# Fitting a helical minibinder to an SRPBCC domain protein

A phenylalanine on a strand of the target, an SRPBCC domain-containing protein from a Cryomorphaceae bacterium, marked the binding site. Acidic side chains flanked it, and a partly hydrophobic helix lay nearby. All structures and binding outcomes described here were computed, and none was tested by experiment.

Target sequence: MIQTRVSHITKELIHKCIDLNAPRKRVWEVLTEEPCVRAWYSRFNPGSFAETDWQLGSKVRIDDGHGFGLVARVVENNPNYALKIEYLGFLENGQEDLESEDAHNVKGFTEAYKLYEEGGITTLSIEQETSEEYLGLFMGMWDQALLKIKELAENKPSTF

Starting binder, 91 residues: MTIKELIDMLAEAYQNGDYEELLKLLKEIKREFKRALKRLEREIEEDPGNEEVIEEYEEVYEEYKRFKRFRKIARLLFGPAFEELEKELEQ

Predicted structure:
């Protein structure tokens, strides 16, 4: 018996940048504070929200409003500059699943945000680790999420 | 059909807002997996020492797990509405 598929799965990195005509502090608020987080999460899954205090070492529970989603841990928080989370597993029926095979397929993958401001313009850089199979799908969805983050940060809140 | 092709269909369905063809296909793929696994289980029962059939069963089962993972990712990205539509297409 040969298990070749498991030994050949590699992490791929999505990297995207967007310039926002807004101060870094405002962009940070959009990334971390409600109702803004809920608004841009809706470009992935309507009704999704993050249950967390964003402190280094804290869990992040991303819940679709029905007890399903992702569980992660904050591994970097430099306020107004950098935020990074590491996936741990899934939320299912309001319960954390950190040990199943499904949980192991996402465990250790990261999602990172970095902010740089110059001349009143903030550059937001995102990096997300994923498998090769899902790379194109997540790249397209990040395009939509980043546009929403830009809208919120630049104070054009037609959706609030 | 491969997982890559399913992912491409999901991306296209997201863009068009129409999941009907994808959901019908997922139902058929599930049926195909269930038939294949059941057939191989019978073959193993009839000849438990047949290592070729046992290997085929394990390969099909691993692909079935990848398929189930795809459905979970689809729900993660598109939410309970996707799950409800899947239930409606299962009889």
């Amino acid at each position: 018996m040969i298990q070749t598929r498991v030994s050949h799965i590699t992490k791929e990195l999505i990297h995207k940048c967007i310039d926002l005509n807004a101060p870094r502090k405002r962009v940070w608020e959009v990334l971390t504070e409600e109702p803004c987080v809920r608004a841009w999460y809706s470009r992935f899954n309507p009704g999704s929200f993050a249950e967390t205090d964003w402190q280094l070492g804290s869990k992040v529970r991303i819940d679709d409003g029905h007890g399903f989603g992702l569980v992660a841990r904050v591994v970097e928080n430099n306020p107004n500059y950098a935020l990074k989370i590491e996936y741990l597993g899934f939320l299912e029926n309001g319960q954390e699943d950190l040990e199943s095979e499904d949980a192991h397929n996402v465990k250790g993958f990261t999602e990172a945000y970095k902010l740089y401001e110059e001349g009143g313009i903030t550059t937001l850089s995102i990096e997300q680790e994923t498998s090769e199979e899902y790379l194109g799908l997540f790249m397209g969805m990040w395009d939509q999420a980043l546009l929403k983050i830009k809208e919120l940060a630049e104070n054009k809140p037609s959706t609030f | 059909m491969t997982i890559k092709e399913l992912i491409d269909m999901l991306a296209e369905a997201y863009q068009n807002g129409d999941y009907e063809e994808l959901l019908k296909l997922l139902k058929e793929i599930k049926r195909e997996f269930k038939r294949a696994l059941k057939r191989l289980e019978r073959e193993i029962e009839e000849d438990p020492g047949n290592e070729e059939v046992i290997e085929e069963y394990e390969e099909v089962y691993e692909e079935y797990k990848r398929f189930k993972r795809f459905r979970k990712i689809a729900r993660l990205l598109f939410g309970p509405a996707f799950e409800e539509l899947e239930k409606e297409l299962e009889q």

The binder laid its third helix across this site, with Lys72, Arg75 and Leu76 all touching target Phe68. Each mutant was built on the best design so far and compared with it, and every substitution refers to the binder.

## The third helix and the acidic patch

The first mutant combined E58Q and L77I in helix 3. Glu58 had no steady partner, while Leu77 rested on target Leu137, Phe138 and Met141. In this variant, the predicted interaction with the target was strengthened, and both substitutions were kept. Ile77 retained Leu137 and Met141, Gln58 grazed target Arg5, and binder Leu76 gained target Phe90. Isoleucine may have seated the helix better, though the contacts did not clearly explain the gain.

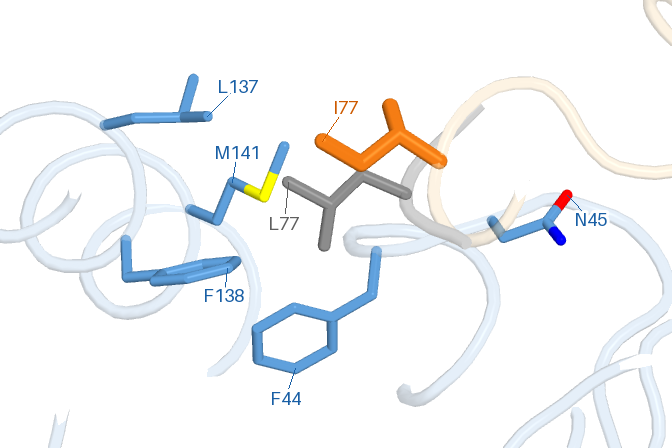
L77I near target Leu137, Phe138 and Met141, with the old side chain gray, the new one orange and target residues blue. Each close-up shows one of several predicted models, with close polar atoms joined by dashes; the text follows the consensus of the predictions, so the two can differ.

Next came K68R and R69N. Lys68 lacked a steady contact, whereas Arg69 formed a salt bridge with target Glu101 and lay against target Asn105. In the presence of this pair, predicted binding appeared enhanced, and both were carried forward. Arg68 bridged target Glu101 and Asp102, Asn69 stayed on Asn105, and binder Tyr61 gained a hydrogen bond to Glu101. An arginine at 68 was probably well placed to serve both acids.

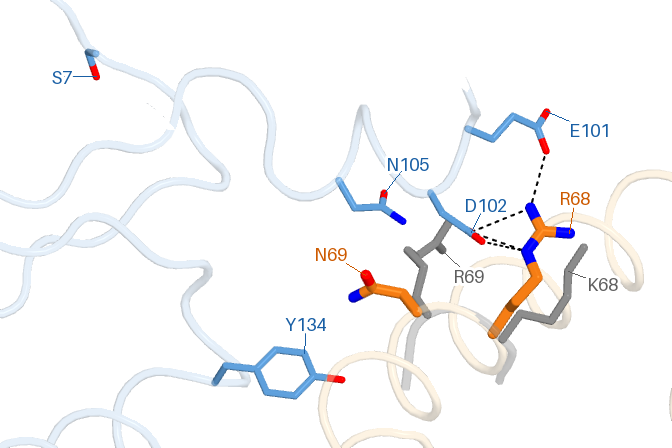
K68R and R69N beside target Glu101, Asp102 and Asn105.

L10P, in helix 1, was paired with N69D. Leu10 had touched target Leu137, and Asn69 target Asn105. The pair left the modelled hold on the target far looser, with no reliable binding arrangement. Proline could have disrupted the helix, and aspartate could have been repelled by the acidic patch.

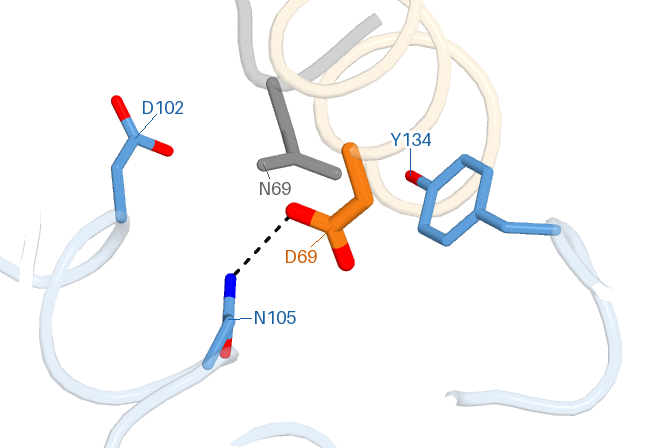
N69D near target Asp102, Asn105 and Tyr134.

Y61F and K72E altered two partners of that patch. Tyr61 hydrogen-bonded to target Glu101, while Lys72 lay across target Phe68 and Phe90 and bridged target Glu92 and Asp102. In this mutant, the computed interaction was greatly weakened, and no dependable complex emerged. A carboxylate between two target acids was the likelier cause, although the tyrosine hydroxyl was also gone.

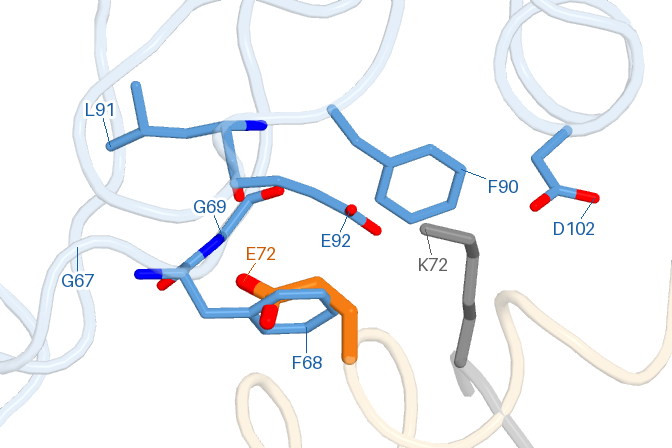
K72E, overlaid on the earlier pose, among target Phe68, Phe90, Glu92 and Asp102.

The same residues, with the same partners, were then changed by Y61Q and K72R. With these present, predicted binding appeared diminished. Arg72 kept the lysine's contacts and added a salt bridge to target Asp97, but Gln61 found no lasting partner. Either the loss at 61 outweighed the new bridge or the broad guanidinium group fitted less well.

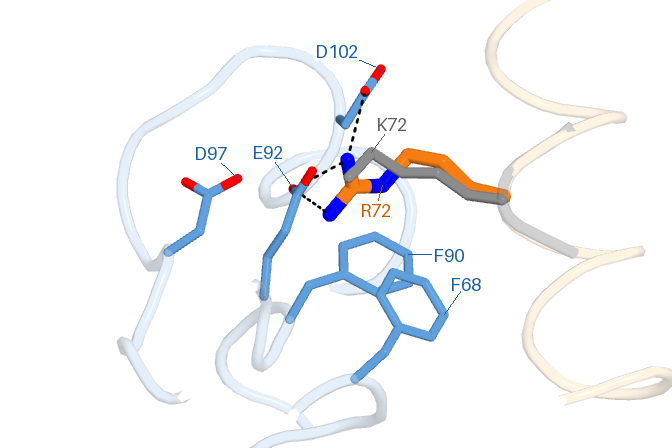
K72R with target Phe68, Phe90, Glu92, Asp97 and Asp102.

## The strand surface and its borders

R68K and L76V in helix 3 were combined with G79L in the following loop. Arg68 bridged target Glu101 and Asp102, and Gly79 brushed target Asn45 and Asp64. Leu76 covered target Phe68, Gly69 and Leu70, its backbone hydrogen-bonded to Asn45. These substitutions left the predicted grip much looser, and the binder's position became uncertain. Valine may have been too short for the strand surface, or leucine too large for the turn.

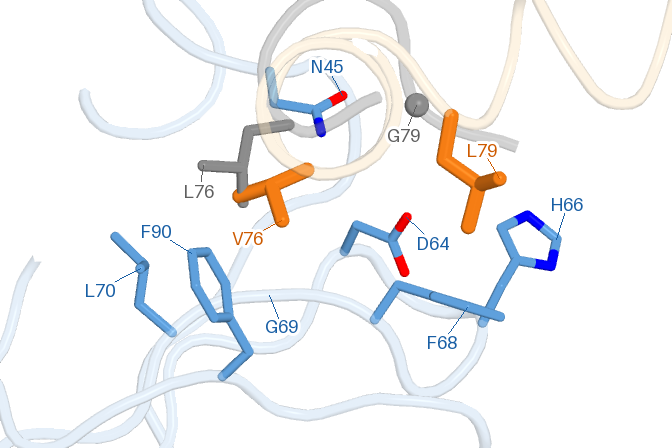
L76V and G79L near target Asn45, Asp64, Phe68 and Leu70.

K65I and R68N replaced two basic residues, both bridged to target Glu101, with Arg68 also reaching target Asp102. In this variant, the modelled interaction was weakened. Ile65 merely leaned on Glu101, and Asn68 scarcely reached Asp102. The lost salt bridges suggested that this edge of the site preferred positive charge.

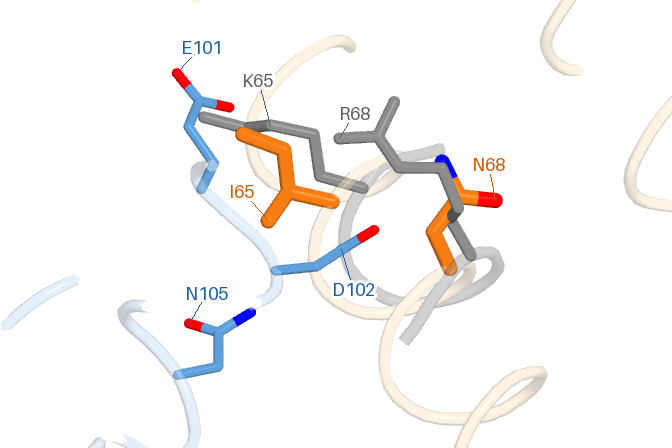
K65I and R68N facing target Glu101, Asp102 and Asn105.

R66S and K72F replaced the arginine paired with target Glu133 and the lysine spanning target Phe68, Phe90, Glu92 and Asp102. In their presence, predicted binding appeared sharply diminished, without a trustworthy pose. Serine was presumably too short for Glu133, and a rigid ring may not have fitted where a flexible chain had lain.

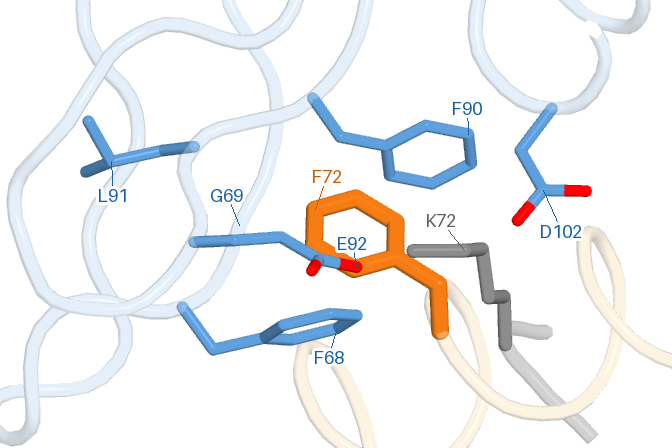
K72F, overlaid on the earlier pose, beside target Phe68, Phe90 and Asp102.

F70Y, I73V and L76N changed the hydrophobic face of helix 3. Phe70 touched target Tyr134, Ile73 touched target Tyr134 and Phe138, and Leu76 covered target Phe68, Gly69 and Leu70. The trio left the computed hold far looser, and the binder could not be placed reliably. A shorter residue at 73 and a polar one at 76 plausibly eroded the nonpolar core.

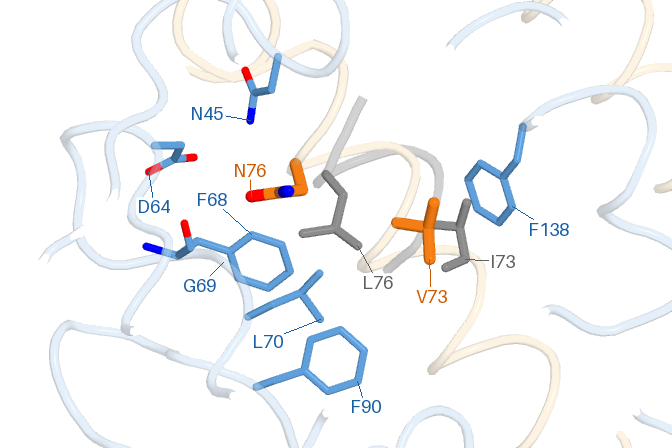
I73V and L76N, overlaid on the earlier pose, near target Phe68, Leu70 and Phe138.

K72F was then paired with I77Y. Lys72 lay on target Phe68 and Phe90 between two acids, and Ile77 met target Leu137 and Met141. In this mutant, the predicted interaction was severely weakened, with no convincing complex. Two new rings may have crowded the interface. Phe72 had now accompanied two large losses, but had never been tested alone.

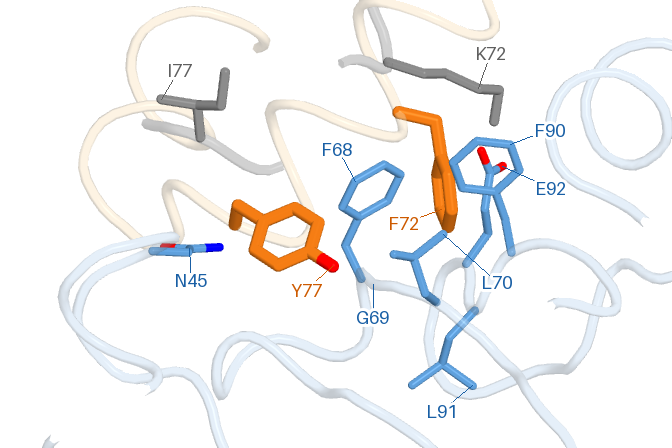
K72F and I77Y, overlaid on the earlier pose, near target Phe68, Leu70 and Phe90.

K72D, L76M and I77G replaced those same two residues along with the leucine covering target Phe68, Gly69 and Leu70. With all three present, modelled binding appeared greatly diminished, and no pose was well supported. Aspartate probably repelled the target's acids, while glycine offered no side chain for packing and tends to destabilize helices. The methionine could not be judged separately.

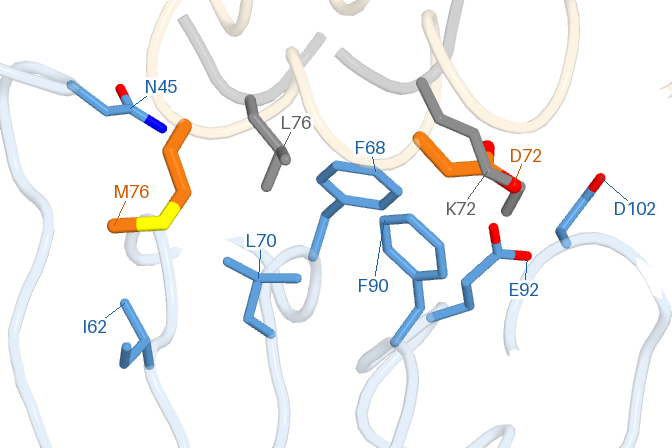
K72D and L76M, overlaid on the earlier pose, among target Phe68, Leu70, Glu92 and Asp102.

## The flanking salt bridges and the first helix

R66E and R75N replaced two arginines of helix 3. Arg66 paired with target Glu133, and Arg75 paired with target Asp64 while resting on target Phe68. The substitutions left the expected hold much looser, with the binding mode unresolved. Neither new residue could bridge an acid, and Glu66 probably added repulsion.

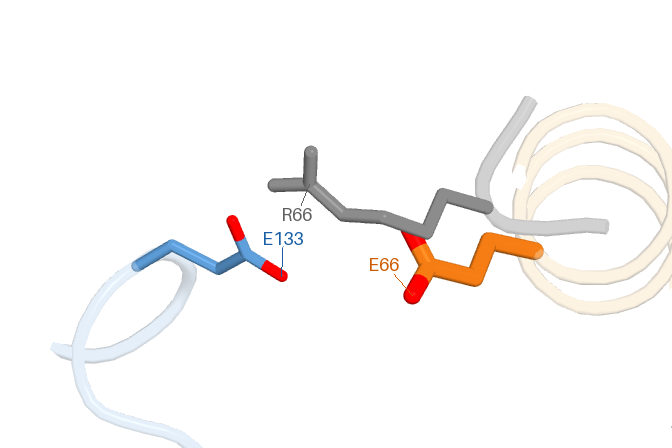
R66E, overlaid on the earlier pose, opposite target Glu133.

Another mutant carried L10V, F70M and R75L. Leu10 touched target Leu137, Phe70 touched target Tyr134, and Arg75 engaged target Asp64 and Phe68. Here the predicted interaction was greatly weakened, and no credible arrangement was found. Leucine could not replace the bridge to Asp64, although the other two substitutions may have contributed.

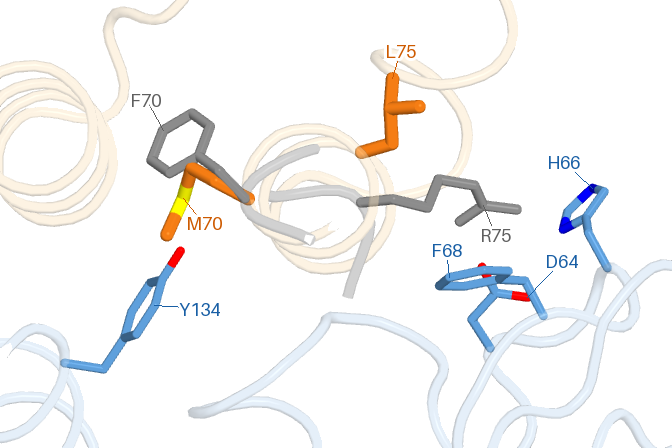
F70M and R75L, overlaid on the earlier pose, near target Asp64, Phe68 and Tyr134.

L10V was next joined by Y14H, also in helix 1, and Y61F. Leu10 met target Leu137 and Tyr61 bonded to target Glu101, while Tyr14 bonded to the backbone of target Arg43 and touched target Met141. In their presence, computed binding appeared much diminished. A complex still formed in the model, but none of the new residues held a steady contact, and binder Arg68 lost its bridge to Glu101. The smaller side chains on helix 1 probably fell short of the target.

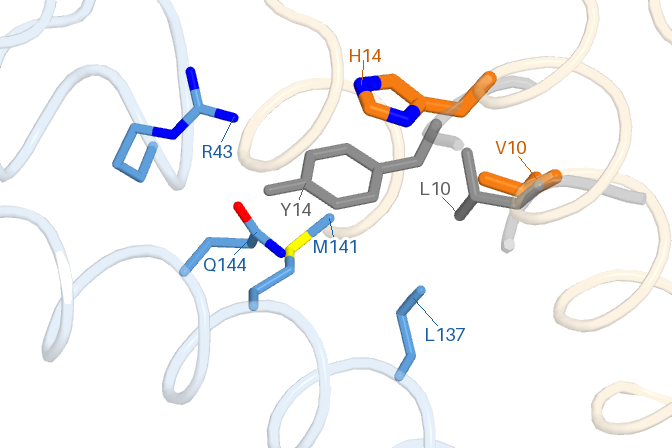
L10V and Y14H near target Arg43, Leu137 and Met141.

## The middle and end of the third helix

K65R and F78L changed a lysine bridged to target Glu101 and a phenylalanine that only skimmed target Asn45. They left the predicted hold tighter, and both were retained. Arg65 kept the bridge and also packed against Glu101, Leu78 grazed target Pro46, and binder Glu62 gained a hydrogen bond to target Ser7. Arginine's broader contact may have helped, but its share could not be separated from that of Leu78.

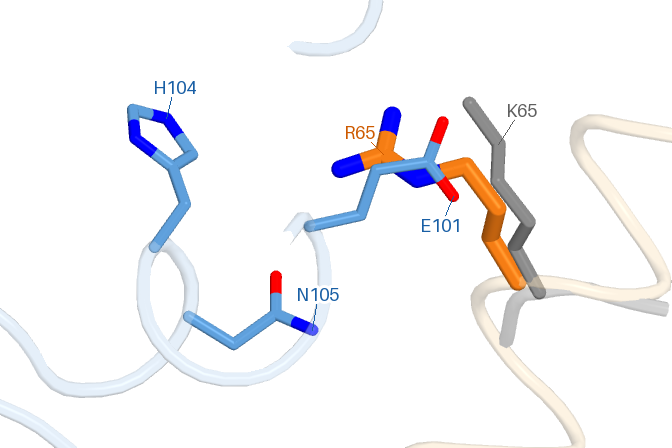
K65R beside target Glu101, His104 and Asn105.

F70W, R75L and L76F followed. Phe70 lay on target Tyr134, Arg75 bridged target Asp64, and Leu76 covered target Phe68, Gly69 and Leu70. In this variant, the modelled interaction was drastically weakened, leaving no reliable pose. The larger rings may have overfilled the interface, and the bridging arginine was again absent.

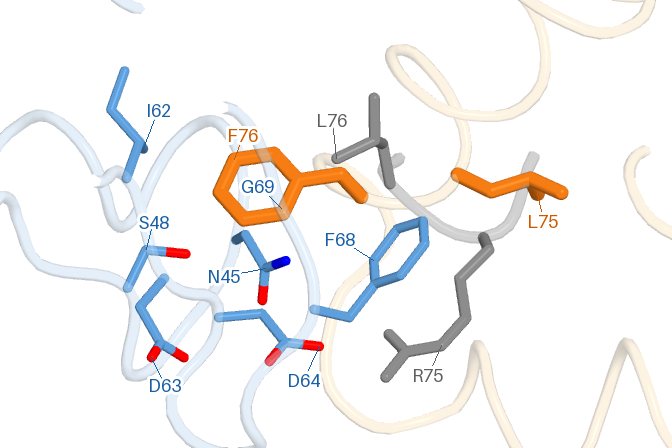
R75L and L76F, overlaid on the earlier pose, near target Asn45, Asp64 and Phe68.

F70V and L78H replaced the ring against target Tyr134 and the leucine grazing target Pro46. With this pair, predicted binding appeared greatly diminished, and the binder's placement was doubtful. The small contact at 78 offered little explanation, and this mutant alone could not show which substitution was responsible.

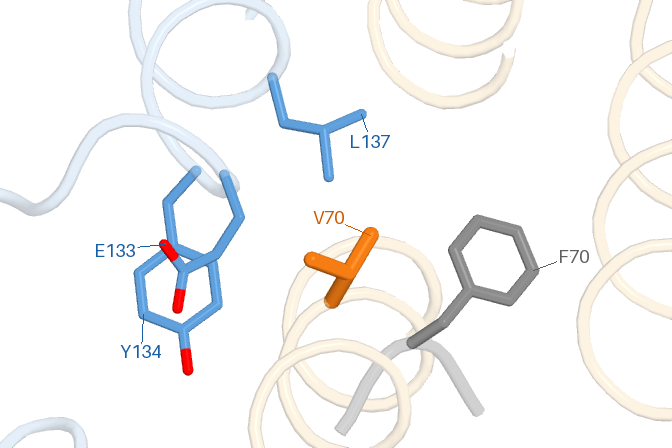
F70V near target Glu133, Tyr134 and Leu137.

F70V was also combined with Y61H and K72M. Phe70 touched target Tyr134, Tyr61 engaged target Glu101, and Lys72 crossed target Phe68 and Phe90 while bridging target Glu92 and Asp102. The combination left the predicted hold tighter, and all three were kept. Met72 preserved the packing on Phe68, Phe90 and Asp102 without salt bridges, and the Val70 backbone hydrogen-bonded to Tyr134. His61 moved onto target Thr4, and binder Glu41 reached target Ile2. A slender, flexible chain therefore seemed to matter more than positive charge at 72. Because Val70 was tolerated here, the preceding loss probably involved His78 or the different neighboring residues.

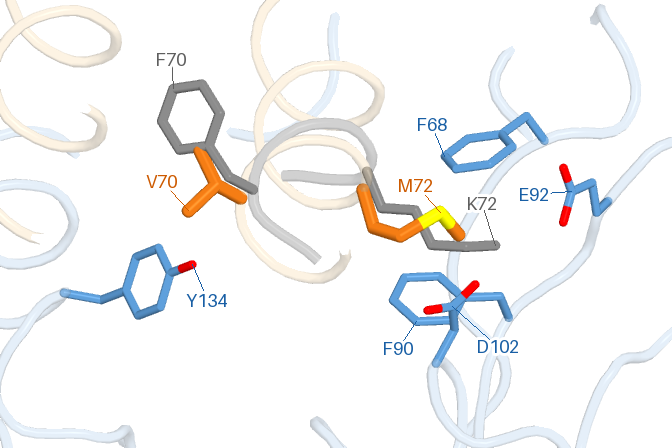
K72M and F70V with target Phe68, Phe90, Asp102 and Tyr134.

## The assembled interface

This last mutant was the best design overall, with a confidently modelled interface and predicted binding far better than at the start. It carried E58Q, Y61H, K65R, K68R, R69N, F70V, K72M, L77I and F78L.

Final binder: MTIKELIDMLAEAYQNGDYEELLKLLKEIKREFKRALKRLEREIEEDPGNEEVIEEYQEVHEEYRRFRNVRMIARLILGPAFEELEKELEQ

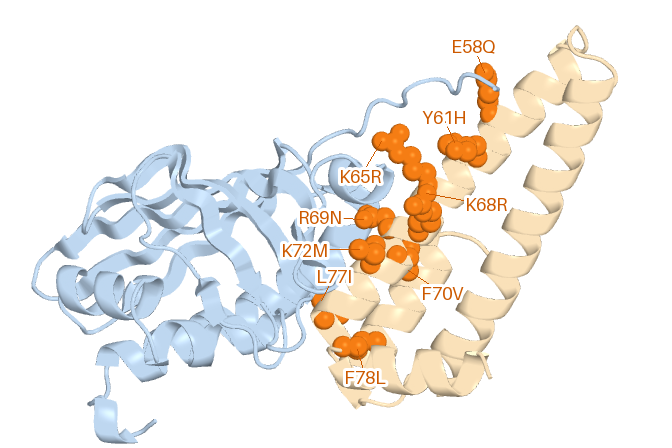
The final complex, with the target pale blue, the binder pale orange and side chains that differ from the start as orange spheres.

## What the target wants from a binder

The predictions favored an aliphatic core on helix 3: Met72 and Leu76 over target Phe68 and Phe90, Ile73 against target Tyr134 and Phe138, and Ile77 against target Leu137 and Met141. Around it they favored binder arginines, at 66 for target Glu133, at 68 for target Glu101 and Asp102, and at 75 for target Asp64. Binder Arg65 and Asn69 finished against target Asn105, and His61 and Glu62 met the target's N-terminal segment. On helix 1, the models supported keeping Leu10 and Tyr14.

The predictions disfavored mutants with acids at binder positions 66, 69 or 72, aromatic rings at 72, 76 or 77, shortened side chains at 73, 76 or 77, or proline or glycine introduced into a helix. Because every mutant carried several substitutions, these preferences remained inferences from combinations.